# Recognition of a YhcH/YjgK/YiaL protein by an antibody Fv

The target is a YhcH/YjgK/YiaL family protein from Pygmaiobacter massiliensis. The site lies mostly on strands and loops, where prolines and aromatic rings mingle with polar and charged groups.

Target sequence: MILDNIAHRDSYRQMADLTQVLEYMAEQTVQTMPEAPMQLREGEVFVNPARFTTKPLEECRFELHRNFADVHYILEGSETIIVADIAETTETTPYNQTQDISFATCTKGVVCTLYPGDFLVCFPQDAHRVGIMQNAPAPVKKLIGKIKM

Starting Fv: VH: QVQLVQSGGEVKKPGASVKVSCKASGYRFEVYDLSWVRQAPGQGLEWMGWIDPFEGETNYEQKFQGRVTMTTDTSTGTAYMELRSLTSDDTAVYYCARDDTGYSTYTYFFDLYVWGQGTTVTVSS VL: DIQLTQSPDSLAVSLGERATINCKSSQSVVHPFTWKYNLAWYQQKPGQPPKLLIYWINFQASGVPDRFSGSGSGTDFTLTISSLQAEDVAVYYCQQDYRRSLTFGGGTKVDIK

Numbering is sequential along each chain and follows no antibody scheme. Binder residues are marked heavy or light, and unmarked residues are the target's. Every structure and outcome here is a computed view of the interface, with no laboratory measurement behind it. Each variant is made from, and compared with, the best design so far, called the template.

## CDR-H1, CDR-H2 and CDR-L2

Heavy R28->S with heavy V31->S is a predicted gain for binding. Both original CDR-H1 side chains lean on target P137, and both serines give that up while staying against P56 and K55, respectively. In exchange, the backbone of heavy S28 hydrogen-bonds to E59, and heavy S31 bonds to the backbone of T54. Small side chains may let the loop settle closer to these polar partners. The pair enters the template.

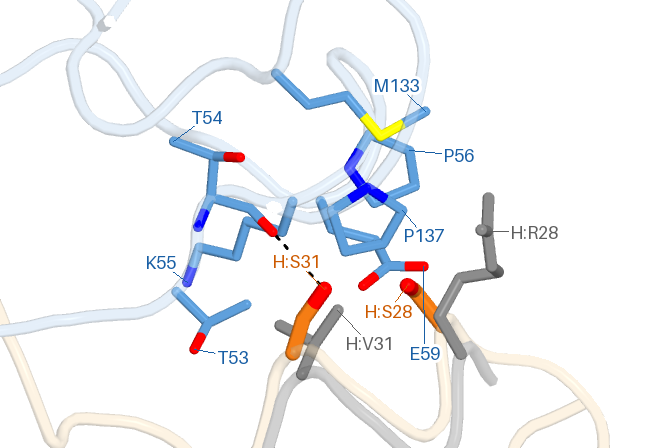
Heavy R28->S and V31->S beside target T54, K55, P56, E59 and P137, with old side chains gray, new ones orange and target residues blue. The close-ups each come from a single predicted structure, whose polar contacts are dashed; the discussion ignores those that don't recur across predictions.

For heavy S28->I with light W56->Q, the computed binding outlook is strongly negative. Isoleucine regains P137 but forfeits the backbone bond to E59. In CDR-L2, tryptophan covers I101 and F103 and bonds to Q99 through its backbone, whereas glutamine only grazes Q99. Either loss could be responsible, and neither edit is kept.

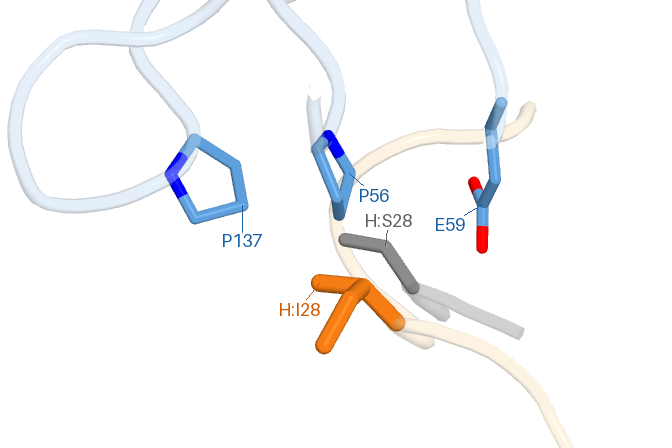
Heavy S28->I with target P56, E59 and P137.

If heavy F54->V and light I57->K are made, binding is expected to be much poorer. The CDR-H2 phenylalanine rests on T53, A138 and P139, a surface that valine seems too short to cover. Light 57 scarcely meets the target in either form, though the added charge may also matter. The template stands.

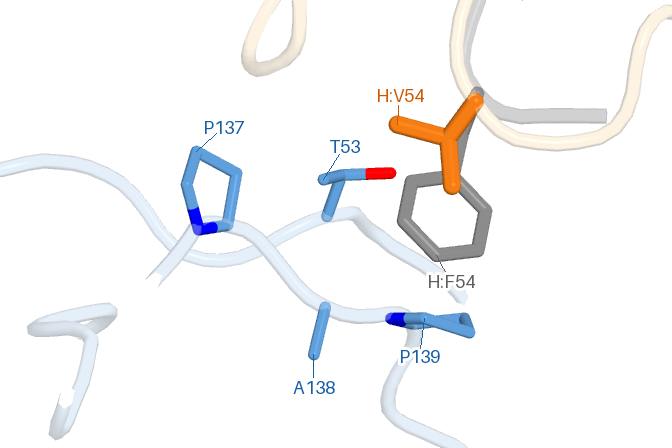
Heavy F54->V with target T53, A138 and P139.

The combination of heavy D52->I, heavy T107->S and light I57->H is a predicted loss for binding. Heavy 52 gives up a faint touch on T53, heavy 107 has no lasting partner before or after, and light 57 stays at the fringe near Q99. These contacts do not explain the decline, and the edits are dropped.

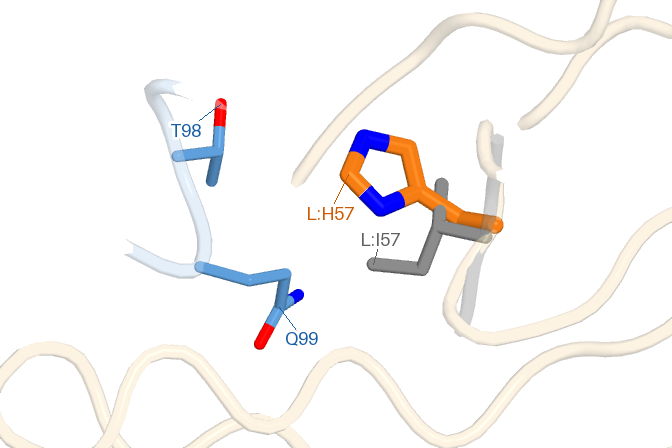
Light I57->H with target T98 and Q99.

Heavy Y32->V with heavy D52->A has a strongly negative modelled outlook. The CDR-H1 tyrosine lies along K55 and E59 and hydrogen-bonds to the latter, while valine, with neither ring nor hydroxyl, hardly reaches them. Heavy 52 again loses its slight contact with T53. The pose shifts, and heavy S31 releases T54, suggesting that the tyrosine helps position the loop. The template is retained.

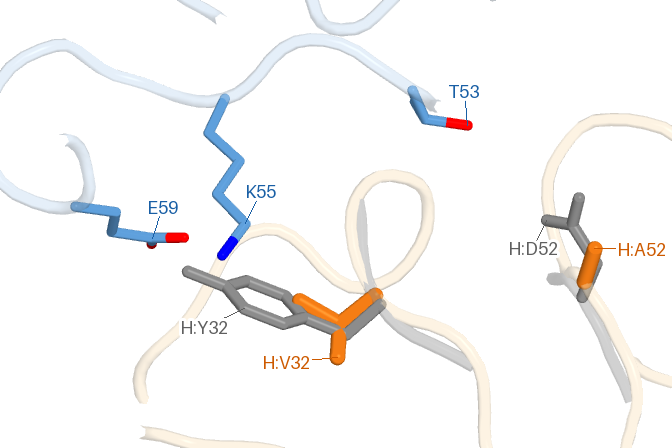
Heavy Y32->V and D52->A with target T53, K55 and E59.

## CDR-H3 and its surrounding loops

If heavy F54->L, heavy T105->G and light H31->F are made, binding is predicted to be better. Leucine leaves T53 but, unlike valine, still covers A138 and P139. In CDR-H3, threonine's hydrogen bonds to N48 and E63 give way to bonds from the glycine backbone to E63 and K146, perhaps because the main chain can approach more freely. Light 31 has no stable contact in either form, while heavy E55 gains P139 and light T34 gains F46. All three edits carry forward, their contributions unresolved.

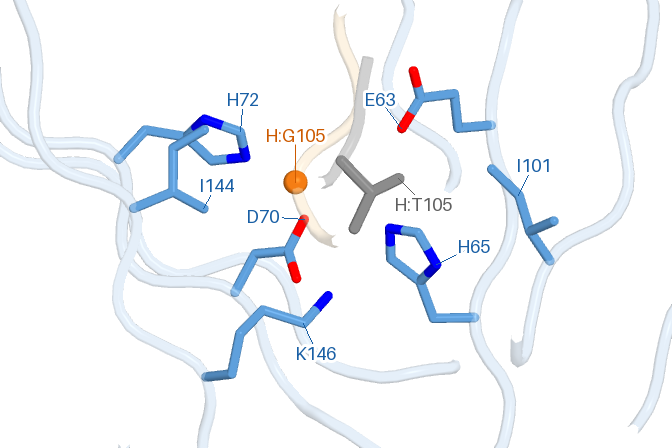
Heavy T105->G with target E63, I144 and K146.

With heavy S28->D, heavy S104->I and light T34->G, the predicted outlook is sharply negative. Aspartate loses the backbone bond to E59, possibly through repulsion between the acids. Glycine removes the CDR-L1 threonine's packing against P37, Q39 and F46, and heavy 104 remains marginal. CDR-L2 also lets go of F103. A new salt bridge from light R99 to E35 apparently cannot compensate, and the variant is set aside.

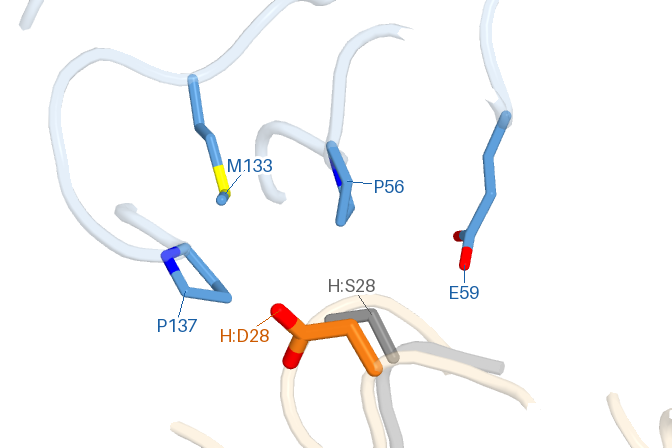
Heavy S28->D with target P56, E59 and P137.

Heavy Y103->V, heavy G105->I and light N58->H together have a negative computed outlook for binding. In this template, the tyrosine nestles among A50, F52, V130, K142 and I144, with hydrogen bonds to E79 and K142. Valine merely brushes R61 and F103 in a shifted pose. Isoleucine finds F52 and G131 but lacks glycine's backbone bonds, and histidine loses asparagine's bonds to N96 and T98. The new packing seems a poor trade, and the template stays.

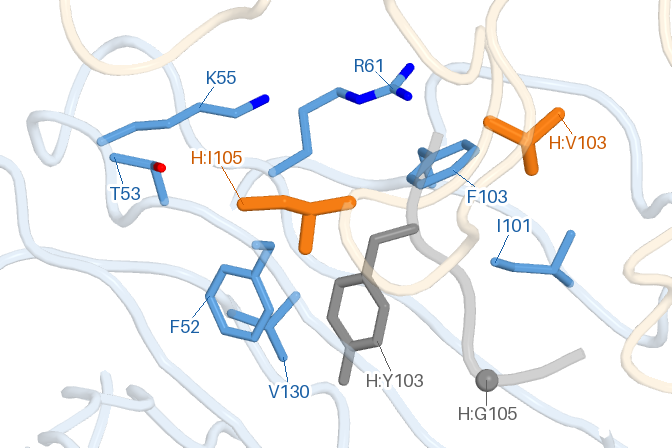
Heavy Y103->V and G105->I near target F52, R61, F103 and V130, with the old binder laid onto the new pose.

If heavy L54->S, heavy Y103->Q and heavy G105->Q are made, modelled binding is likely to be poorer. Serine exchanges nonpolar contact with A138 and P139 for a hydrogen bond to T53. The pose moves, and both glutamines only skim the surface, replacing neither the tyrosine's packing nor the glycine's bonds. Polar side chains generally offer little without well-placed partners. None of these edits is kept.

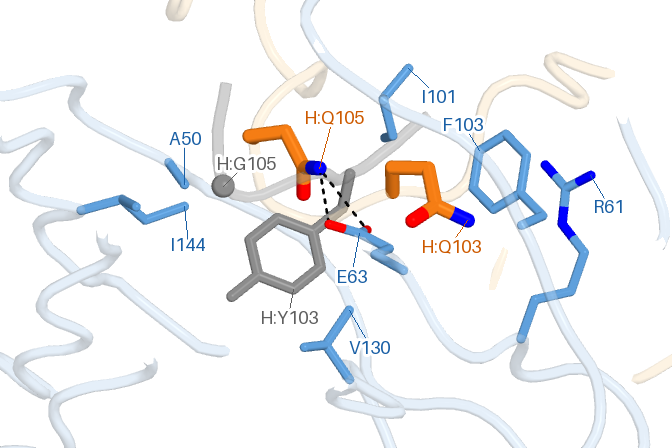
Heavy Y103->Q and G105->Q with target A50, R61, E63, F103 and I144.

The set of heavy S104->G, heavy T107->D and light F59->M is a predicted gain for binding. The CDR-L2 phenylalanine contacts T93, N96, I101 and F103, while methionine lies against N96, Q99 and I101. Its flexible chain may follow this target loop better than a rigid ring does. Light F33 gains E42, although light W56 leaves F103. The heavy positions have little contact before or after, so any effect there is probably through loop shape or charge. All three edits join the template.

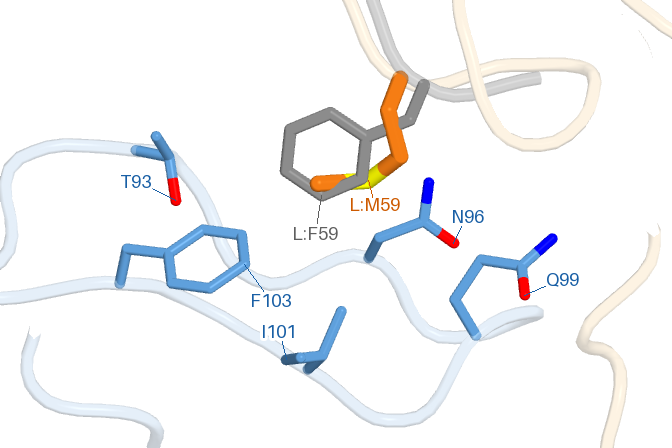
Light F59->M with target T93, N96, Q99, I101 and F103.

## CDR-H1 alongside the light loops and CDR-H3

For heavy S28->A, heavy Y32->L and light T34->I, the computed outlook is strongly negative. Alanine preserves serine's contacts with P56 and E59. Leucine, however, loses tyrosine's hold on E59, and the bond from heavy S31 to T54 disappears, as it does in the variant with valine at heavy 32. Light I34 keeps F46 and trades P37 for a backbone bond to N48, while light F33 leaves E42 and G43. The missing tyrosine is a plausible cause, though CDR-L1 is disturbed too. The template is unchanged.

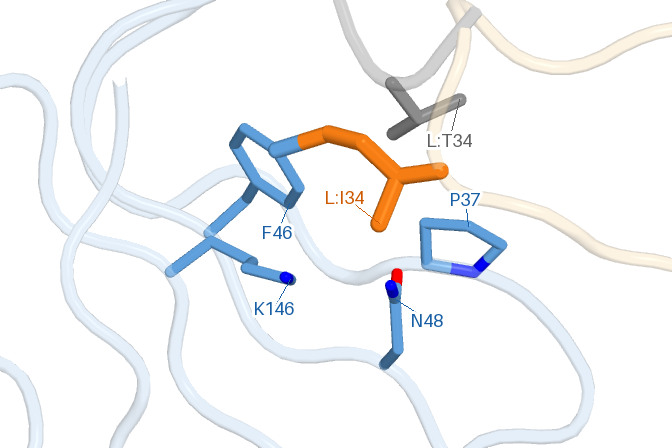
Light T34->I with target P37, F46 and N48.

If heavy Y27->V, light F31->N and light N58->Y are made, binding is expected to be far poorer. Light F31 rests on A36 and P37 in the current template, a nonpolar contact that asparagine abandons. Light Y58 keeps a bond to N96 and adds another to the Q97 backbone, and heavy V27 meets E59 more fully than the tyrosine does. Yet the pose shifts, breaking the backbone bonds from heavy S28 to E59 and from light W56 to Q99. The local additions appear to cost the overall fit, and the variant is dropped.

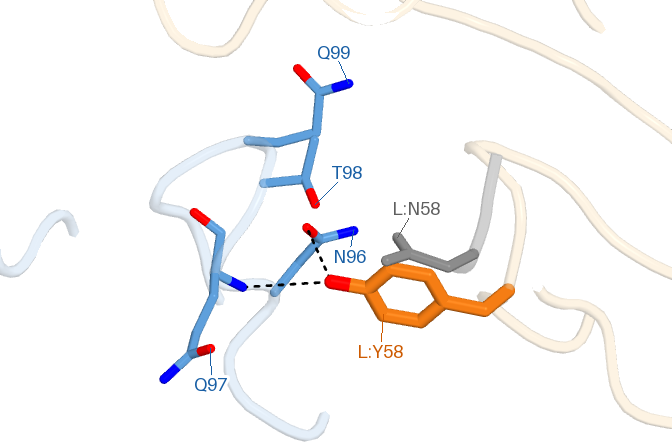
Light N58->Y with target N96, Q97, T98 and Q99.

Heavy Y27->K, heavy Y32->F and heavy Y103->F amount to a large predicted loss for binding. Lysine loses a glancing contact with E59. Heavy F32 keeps K55 but has no hydroxyl to offer E59, and heavy S28 also releases that residue as the pose shifts. Heavy Y103, only lightly touching A50 and F52 in this template, becomes a ring lying against R61 and target F103. Disengagement from E59 is a reasonable explanation, though no edit is isolated. The template holds.

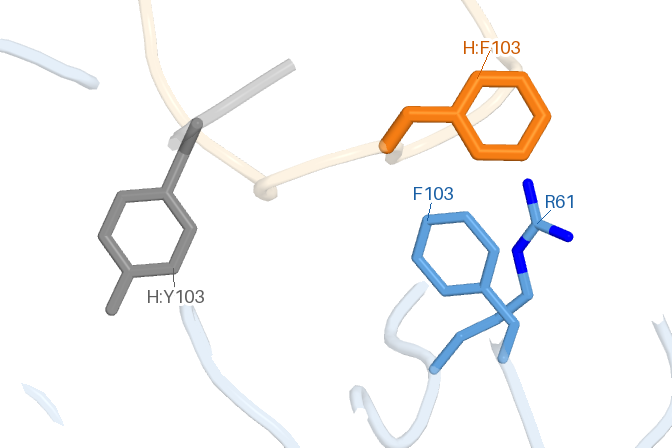
Heavy Y103->F near target R61 and F103, with the old binder laid onto the new pose.

Heavy S31->L, heavy Y103->V and heavy D107->Y give a strongly negative modelled outlook. Leucine spreads over K55, P56 and P137 but cannot supply serine's bond to T54. The new CDR-H3 side chains make only faint contacts, at positions that already have little or none. The pose changes and heavy S28 leaves P56 and E59, consistent with added bulk displacing CDR-H1. These edits are not adopted.

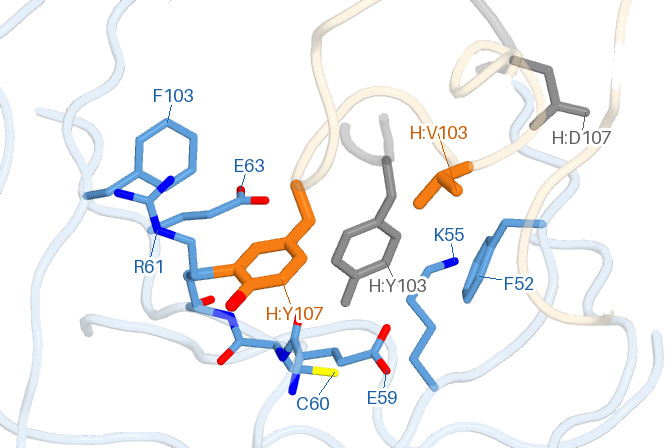
Heavy D107->Y and Y103->V near target F52, R61 and E63, with the old binder laid onto the new pose.

## The interface as a whole

The best design combines heavy R28->S, V31->S, F54->L, S104->G, T105->G and T107->D with light H31->F and F59->M. It is predicted to bind far better than the starting Fv, and its interface is modelled with confidence.

Final Fv: VH: QVQLVQSGGEVKKPGASVKVSCKASGYSFESYDLSWVRQAPGQGLEWMGWIDPLEGETNYEQKFQGRVTMTTDTSTGTAYMELRSLTSDDTAVYYCARDDTGYGGYDYFFDLYVWGQGTTVTVSS VL: DIQLTQSPDSLAVSLGERATINCKSSQSVVFPFTWKYNLAWYQQKPGQPPKLLIYWINMQASGVPDRFSGSGSGTDFTLTISSLQAEDVAVYYCQQDYRRSLTFGGGTKVDIK

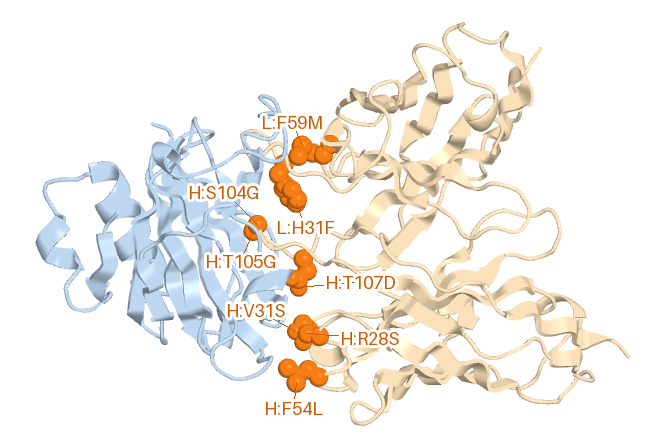
The whole final complex, with the target pale blue, the binder pale orange and side chains that differ from the start as orange spheres.

Because edits always come in groups, preferences at single positions are inferences. The predictions most consistently favor a CDR-H1 fitted against T54, K55, P56 and E59. That means a small residue at heavy 28 whose backbone can reach E59, serine at heavy 31 for the T54 backbone, and tyrosine at heavy 32 for both ring and hydroxyl. At heavy 54, they favor a nonpolar side chain long enough to reach A138.

On the light chain, the favored arrangement puts light F31 and light T34 around P37, light F33 against E42 and G43, and light R99 opposite E35. Light W35, W56, N58 and M59 hold the target loop from N96 to I101 by packing and hydrogen bonding. In CDR-H3, the predictions favor keeping heavy Y103 followed by glycines, although that loop makes little firm contact in the final model.

They disfavor bulk or charge at heavy 28, bulk at heavy 31 or 105, replacement of the tyrosines at heavy 32 and 103, and small or polar substitutes for residues that cover nonpolar patches. New contacts repeatedly fail to improve predicted binding when established hydrogen bonds, especially those to E59, are lost along the way.